Side-chain replacements in a minibinder against a DUF3847 protein

The target is a DUF3847 domain-containing protein from Bacillota.

Target sequence: MGKSLEQLKRKYEKTTALLEQEKRKMQRLKNRQAYLESGSRKQRTHRLITHRAAIESIVPQTKELTETEFYSLMDNLLNLPQSVQLIQSAMESHSRSTAQEKGGD

Starting binder sequence: MSEREELELEIREEEEEIEALEVLVEFMRWLYRFFEALMSGGGPSPAEIRLIGRIIRITLIDLFKFLRRKLSERLARRLKEDIEED

A model of the two together, with the target as the first chain:
Amino acid sequence: MGKSLEQLKRKYEKTTALLEQEKRKMQRLKNRQAYLESGSRKQRTHRLITHRAAIESIVPQTKELTETEFYSLMDNLLNLPQSVQLIQSAMESHSRSTAQEKGGD
Amino acid sequence: MSEREELELEIREEEEEIEALEVLVEFMRWLYRFFEALMSGGGPSPAEIRLIGRIIRITLIDLFKFLRRKLSERLARRLKEDIEED
């Protein structure tokens, strides 16, 4: 009886230690998940930077403009009839590509 | 699967393992208290012994079924990965 009770206590302590080990493993998994989610936020920020950088690559002179001057340029440019048509064409192409990816899997 | 989807699956599996271990720890804790009461000379009545035996049997059966299912799922997944690699 005394040996059996001590043996049970040892098993209980060992099993409790194993539980704590699995909880530490869970914490490491959650830390990795948080890291991957941080990468997703960086991806959004990268996209925003890339779009601005594309304009500066096409017309390098825009780098020298103030924010007010840049806004005025974009406002004038994007409201041209030709620009409106190009924007509509880009949106239609995007919709076609999105539909193709959805159905073409 | 993407790395993100694989991680989500691993987290779910780890949650199940933790739940199973928590049940096992609580059962062992209860069992230790039961034997401790027996050794201190104030043993349970015959009715309490029958109730405790019923609880132990049910708990062990449920725990065994859960662990067997979880082990079978891991083994099947490992075999699937080995087959796909070949």
């Amino acid at each position: 009886m005394g040996k059996s009770l001590e043996q049970l206590k040892r098993k209980y302590e060992k099993t409790t230690a194993l539980l704590e080990q699995e909880k530490r493993k869970m914490q490491r998994l959650k830390n990795r998940q948080a890291y991957l989610e941080s990468g997703s936020r960086k991806q959004r920020t990268h996209r925003l930077i890339t779009h601005r950088a594309a304009i500066e690559s096409i017309v390098p002179q825009t780098k020298e403009l103030t924010e007010t001057e840049f806004y005025s340029l974009m406002d004038n440019l994007l409201n041209l009839p030709q620009s409106v048509q190009l924007i509509q064409s880009a949106m239609e192409s995007h919709s076609r590509s999105t539909a193709q990816e959805k159905g073409g899997d | 699967m993407s790395e993100r989807e694989e991680l989500e699956l691993e987290i779910r599996e780890e949650e199940e393992e933790i739940e199973a271990l928590e049940v096992l720890v609580e059962f062992m804790r209860w069992l230790y208290r039961f034997f401790e009461a027996l050794m201190s000379g104030g043993g349970p009545s015959p009715a309490e012994i029958r109730l405790i035996g019923r609880i132990i049997r049910i708990t062990l059966i449920d725990l065994f079924k859960f662990l067997r299912r979880k082990l079978s799922e891991r083994l099947a997944r490992r075999l699937k990965e080995d087959i796909e690699e070949d």

All structures and binding effects described here are computed predictions, not measurements.

1. The first round makes the binder replacements E14T and V25L, and predicted affinity rises. Both lie in helix 1. Glu14 forms a salt bridge with target Lys25 but also sits near the like-charged target Glu22. Threonine gives up the bridge, the repulsion and contact with target Leu29, while staying against target Lys25 and Met26. Leu25 keeps valine's contacts with target Tyr12 and Thr15 and extends to Thr16 and Leu19. Charge relief, broader nonpolar contact or both may account for the gain. Both replacements are carried forward.

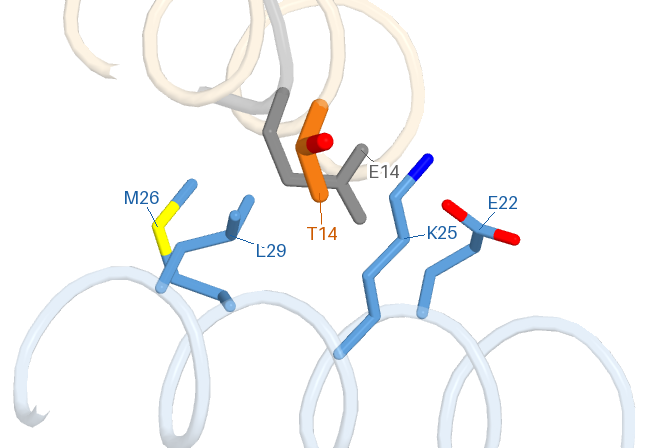
E14T beside target Glu22, Lys25, Met26 and Leu29, with the old side chain gray, the new one orange and target residues blue. Only one of the repeated predictions is pictured each time, with dashes for its possible hydrogen bonds; the text goes by what most predictions agree on, which may be fewer bonds.

2. With L7K, E17F and L21Y, predicted affinity falls sharply. The variant cannot be placed reliably on the target, so only the old contacts offer clues. In helix 1, Leu7 rests against target Leu29, Arg32 and Gln33, Leu21 against target Leu18 and Leu19, and Glu17 near target Glu22. A charge at position 7 or bulky rings at 17 and 21 may disrupt this fit. The replacements are discarded.

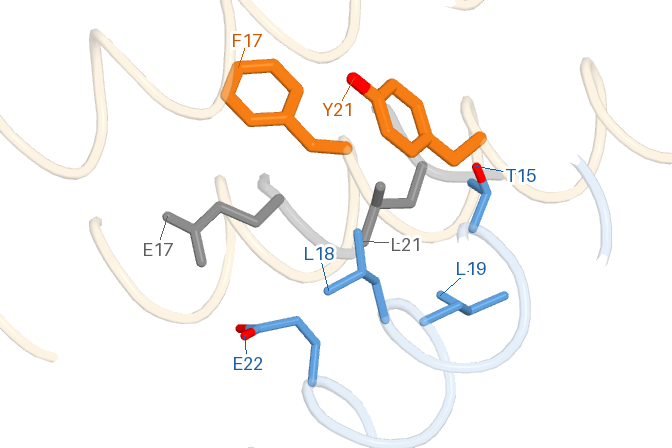
L21Y and E17F superimposed on the earlier design's pose, with target Thr15, Leu18, Leu19 and Glu22.

3. The combination I11E, R29A and P44M is expected to hurt severely, and no dependable binding arrangement emerges. In the best design so far, Ile11 meets target Met26, Leu29 and Gln33, Arg29 hydrogen-bonds to target Tyr12, and loop residue Pro44 touches target Met1. The round puts a charge against a largely nonpolar patch, removes a hydrogen bond and may loosen the loop. These effects cannot be separated, and none of the replacements is kept.

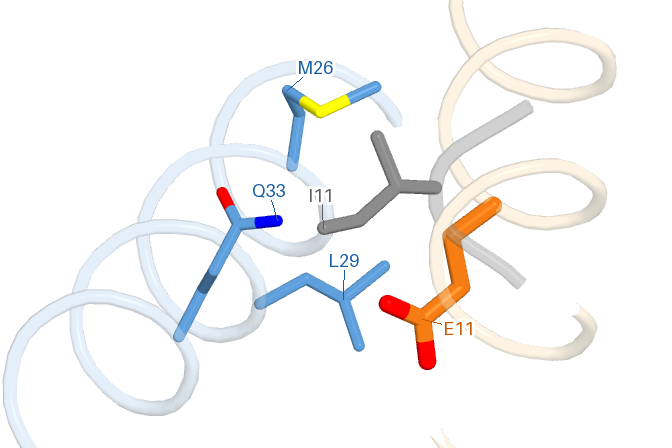
I11E superimposed on the earlier design's pose, with target Met26, Leu29 and Gln33.

4. R4G and E10D leave predicted affinity about the same. Near the start of helix 1, glycine removes the hydrogen bond from Arg4 to target Ser40, while the shorter Asp10 still reaches target Leu29. That hydrogen bond, at the edge of the interface, seems to contribute little. The best design so far stands.

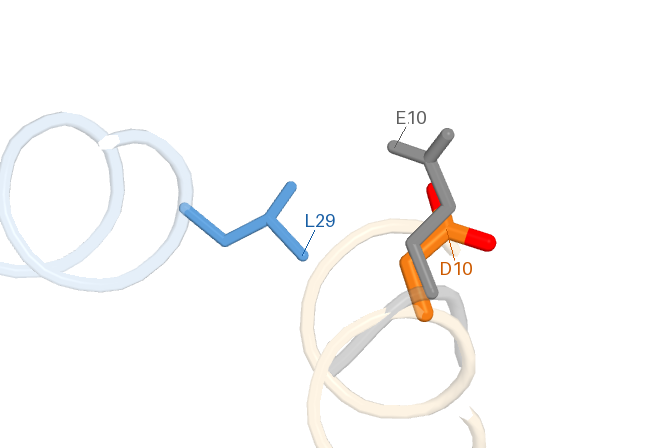
E10D beside target Leu29.

5. Pairing E3W with I83Y is expected neither to help nor to hurt. Trp3 stays against target Leu36 and trades Glu3's salt bridge with target Arg32 for contact with Glu37. Binder Arg4 also switches from target Ser40 to a salt bridge with Glu37, so gains and losses may cancel. In helix 3, Ile83 only grazes target Lys11, and tyrosine finds no lasting partner. Neither replacement is retained.

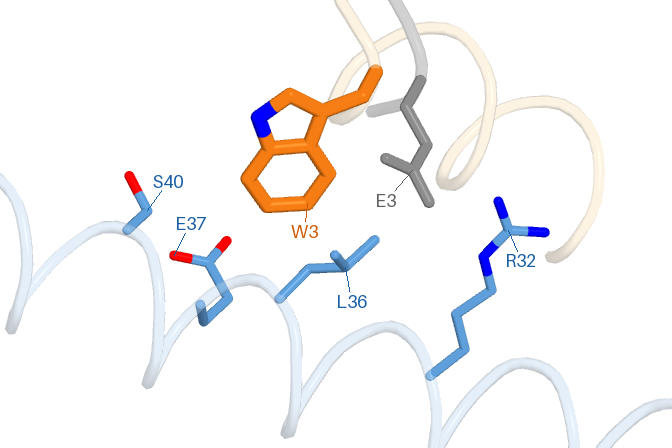
E3W with target Arg32, Leu36, Glu37 and Ser40.

6. After E17G, L24I and D86N, predicted affinity holds level. Gly17 removes a negative charge near target Glu22, but Ile24 makes less contact with target Thr15 than leucine does. At the binder's tail, Asn86 loses aspartate's salt bridge with target Lys11 and its contact with Gln7. Relief of repulsion may offset these losses, or all may be minor. The set is dropped.

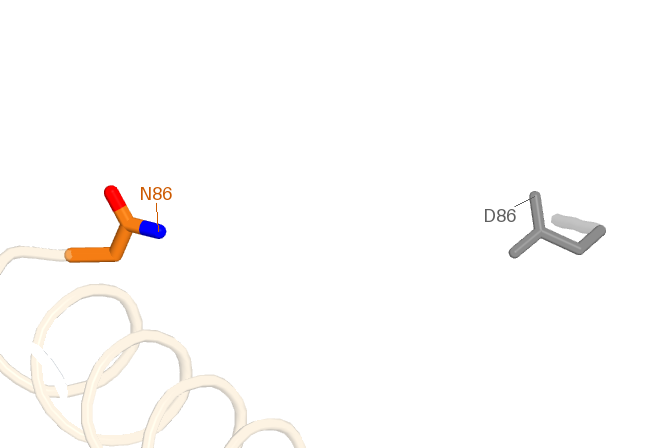
D86N with the old binder superimposed on the new pose and no target residue near enough to draw.

7. Predicted affinity rises with I11M, F35M and D82I. Met11 keeps isoleucine's contacts with target Met26, Leu29 and Gln33 and adds Lys30. Met35 stays on target Leu5 but leaves Met1. In helix 3, Asp82 has a salt bridge with target Lys14 and a backbone hydrogen bond with Lys11. Ile82 instead lies against both lysines and target Leu18, while binder Ile83 and Glu85 gain backbone hydrogen bonds with target Lys11. Lysine's long hydrocarbon stem can be a good partner for a nonpolar side chain, although no single replacement can be credited here. All three enter the best design so far.

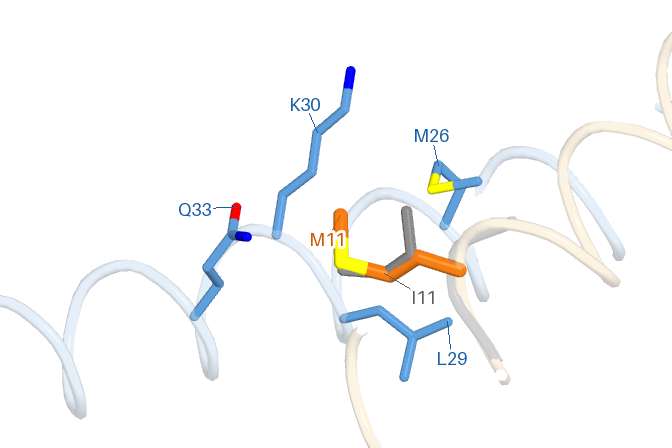
I11M with target Met26, Leu29, Lys30 and Gln33.

8. E17N, E36K and R78Q produce no appreciable change in predicted affinity. Asn17 turns a like-charge encounter with target Glu22 into a hydrogen bond, and Lys36 makes fuller contact with target Leu5. In helix 3, Gln78 remains against target Leu18 but loses arginine's hydrogen bond to Gln21. The exchange may simply be even, and it is not adopted.

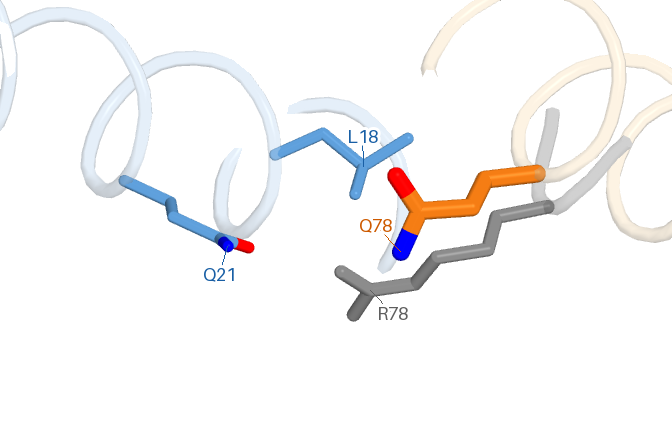
R78Q with target Leu18 and Gln21.

9. When E17N is combined with E48D, predicted affinity is essentially unchanged. Position 48, in helix 2, has no persistent target contact with either side chain, making this a fairly direct test of Asn17. The hydrogen bond to target Glu22 forms again. As in round 8, binder Arg74 gains a salt bridge with that glutamate but also approaches the positive target Lys25, which may cancel the benefit. Neither replacement is kept.

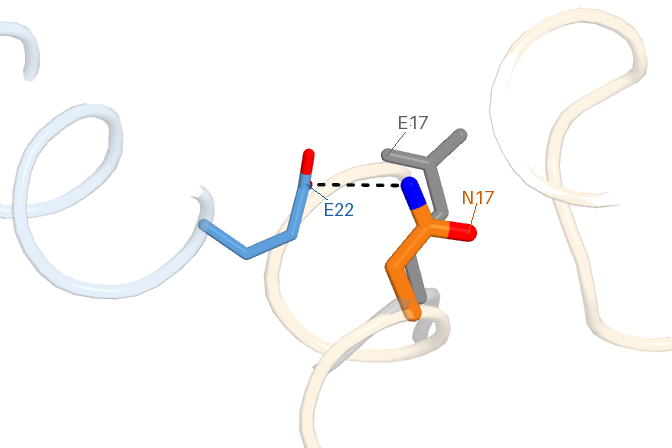
E17N beside target Glu22.

10. E26A, G53A and L79I are together predicted to be neutral. Binder position 26 has no regular target partner, and position 53 only brushes target Ser4, before and after. Ile79 loses most of leucine's contact with target Leu18, while helix 1 gains contacts with target Met1, Tyr12 and Glu22, possibly in compensation. The best design so far is unchanged.

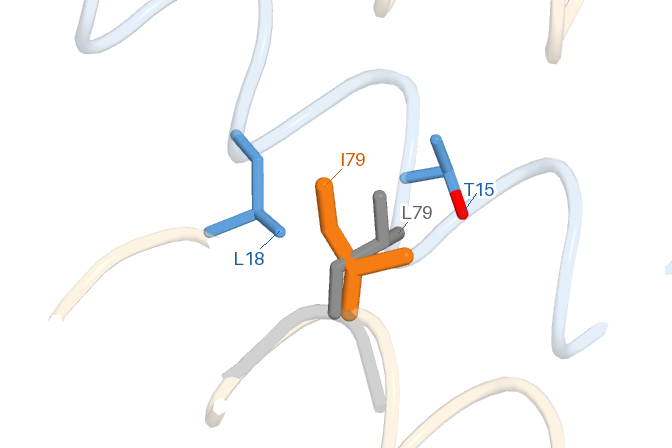
L79I with target Thr15 and Leu18.

11. Introducing I18M and L79M leaves predicted affinity about where it is. Met18 retains isoleucine's contacts with target Leu19, Glu22 and Lys23 and reaches Met26. Met79 adds target Thr15 to the existing contact with Leu18. The wider contacts do not explain the flat result, though ordering flexible side chains may carry a cost. The pair is set aside.

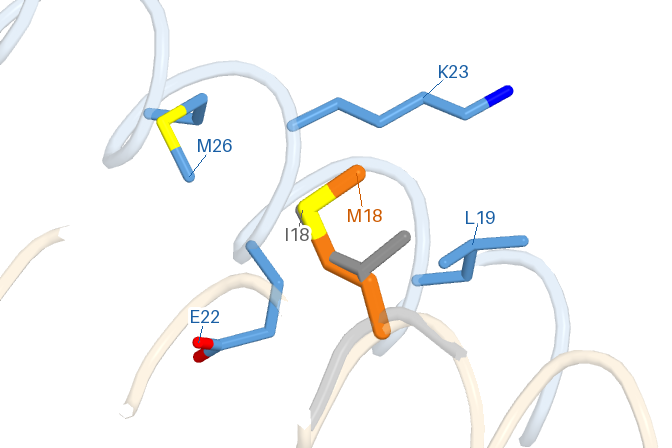
I18M with target Leu19, Glu22, Lys23 and Met26.

12. M11E, E17N and R78K are expected to make little difference. Glu11 touches only target Met26, losing Leu29, Lys30 and Gln33. Asn17 again bonds to target Glu22, and Lys78 keeps target Leu18 without the hydrogen bond to Gln21. Glutamate is thus tolerated at binder position 11 in this setting, which cautions against blaming it alone for round 3. Nothing is carried forward.

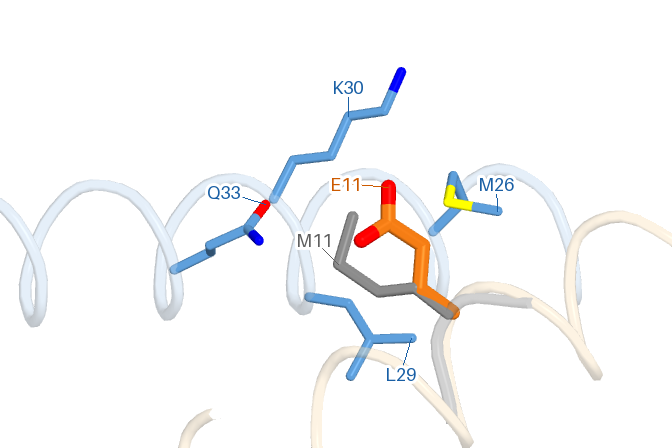
M11E with target Met26, Leu29, Lys30 and Gln33.

13. With M28Y, R78F and I82H, predicted affinity falls. Tyr28 meets target Leu8, Lys11 and Tyr12 just as methionine does, so the visible losses lie in helix 3. Phe78 cannot hydrogen-bond to target Gln21, and His82 leaves target Lys11 and Lys14. Both still touch target Leu18, but binder Leu75 and Leu79 lose their hold on it. Poorer seating of this helix is a plausible cause, and the variant is rejected.

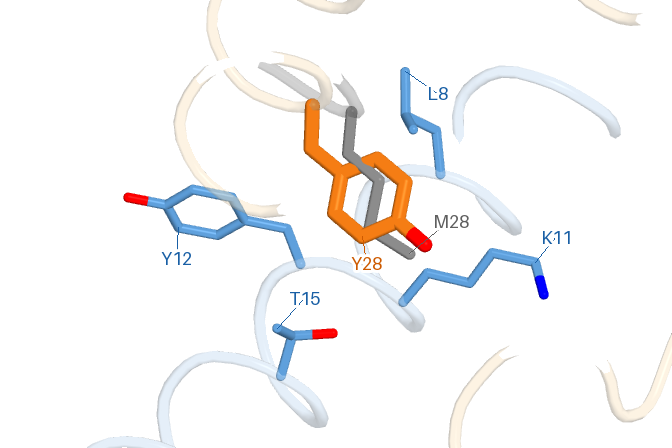
M28Y with target Leu8, Lys11, Tyr12 and Thr15.

14. Predicted affinity stays level under E10V and R29D. Val10 preserves contact with target Leu29 but gives up Glu10's salt bridge with target Lys25. Asp29 only skims target Tyr12, as Arg29 does in the best design so far. Neither that bridge nor the charge at position 29 appears essential. The replacements are not retained.

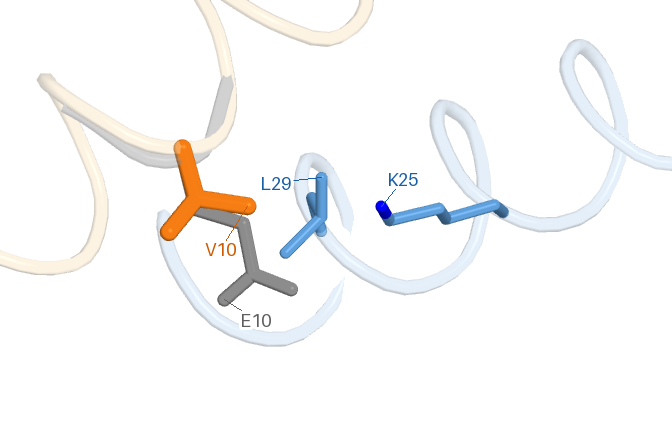
E10V with target Lys25 and Leu29.

15. R29K together with I82K is expected to hurt. Lys29 makes fuller contact with target Tyr12 than arginine does, but Lys82 abandons isoleucine's contacts with target Lys11, Lys14 and Leu18. Binder Leu75 and Arg78 also come away from target Leu18. Since position 29 tolerates a charge reversal in round 14, the likelier cause is Lys82, which the target's lysines would tend to repel. Both replacements are discarded.

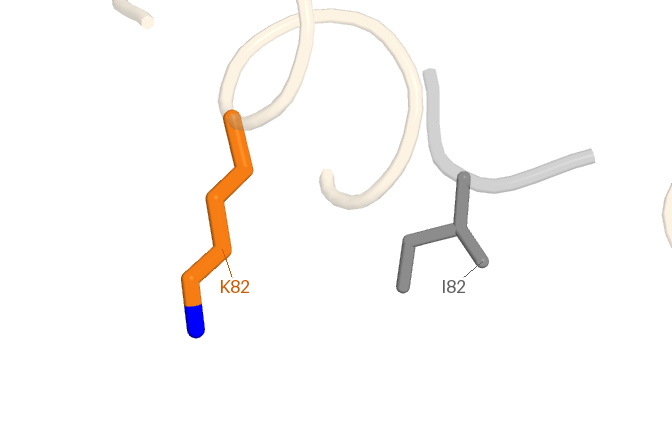
I82K with the old binder superimposed on the new pose and no target residue near enough to draw.

16. On making I18E, L25T and I83K, predicted affinity falls steeply, and the modelled complex is too uncertain to read. In the best design so far, Ile18 lies against target Leu19, Glu22 and Lys23, Leu25 spans target Tyr12, Thr15, Thr16 and Leu19, and Ile83 has a backbone hydrogen bond with target Lys11. The replacements probably strip nonpolar cover from target Leu19 and bring like charges toward Glu22 and Lys11. None is kept.

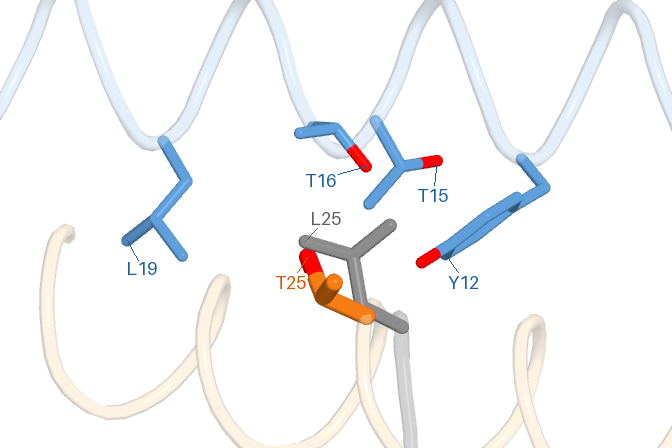
L25T superimposed on the earlier design's pose, with target Tyr12, Thr15, Thr16 and Leu19.

17. L25I, M28H and M35Q are expected to hurt greatly. Ile25 has the same target partners as leucine. His28 keeps target Lys11 and Tyr12 but loses Leu8, while Gln35 stays on target Leu5 and adds a hydrogen bond to Ser4. Elsewhere, binder Arg78 loses its bond to target Gln21. Polar side chains may suit the target's leucines poorly, and isoleucine's branching may alter the fit, but these modest contact changes do not fully explain so large a loss. The variant is rejected.

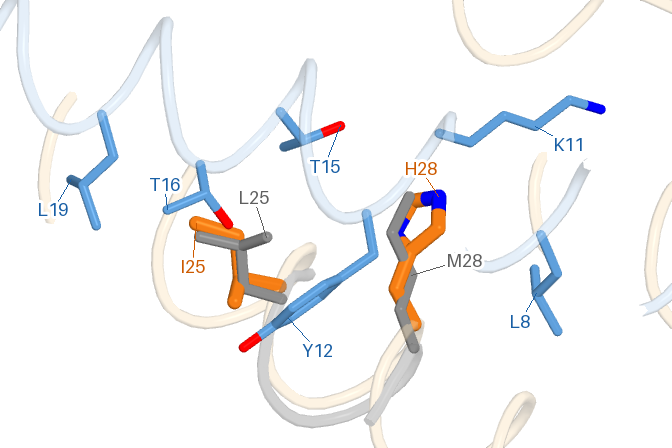
L25I and M28H with target Leu8, Lys11, Tyr12, Thr15, Thr16 and Leu19.

The best design overall comes from round 7 and carries I11M, E14T, V25L, F35M and D82I. Its predicted affinity is far above that of the starting binder, and its interface is modelled with confidence.

Final binder sequence: MSEREELELEMRETEEEIEALEVLLEFMRWLYRFMEALMSGGGPSPAEIRLIGRIIRITLIDLFKFLRRKLSERLARRLKEIIEED

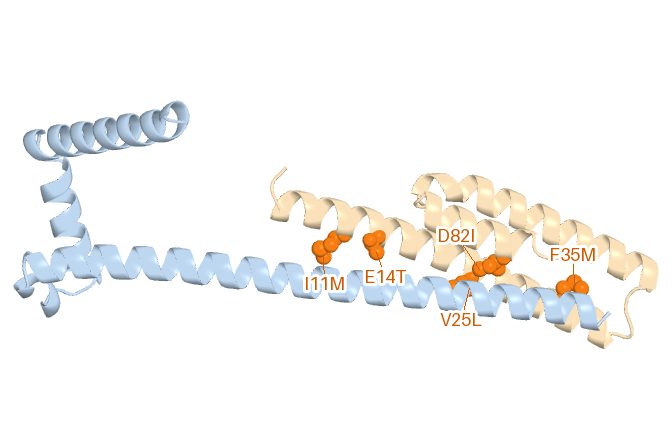
The whole final complex, with the target pale blue, the binder pale orange and side chains that differ from the start as orange spheres.

Against this target, the predictions favor a long, mostly nonpolar stripe on binder helix 1. Ile18, Leu21 and Leu25 surround target Leu19, while binder Met28, Tyr32 and Met35 cover the patch around target Leu5 and Leu8. At the other end, binder Leu7 and Met11 meet target Leu29, though position 11 is more forgiving. A small neutral residue appears to suit position 14, near target Glu22. Helix 3 supplies a second surface, with Leu75, Arg78, Leu79 and Ile82 gathered on target Leu18, and position 82 appears best served by an aliphatic side chain. All these preferences are inferred from replacements made in groups.

The predictions disfavor combinations that put charged or polar residues at binder positions 7, 18, 25, 28 and 35, aromatic rings at 17 and 21, or lysine or histidine at 82. They are largely indifferent to the salt bridges and hydrogen bonds gained or lost at positions 3, 4, 10 and 17, and instead favor keeping the target's leucines covered by well-fitting nonpolar side chains.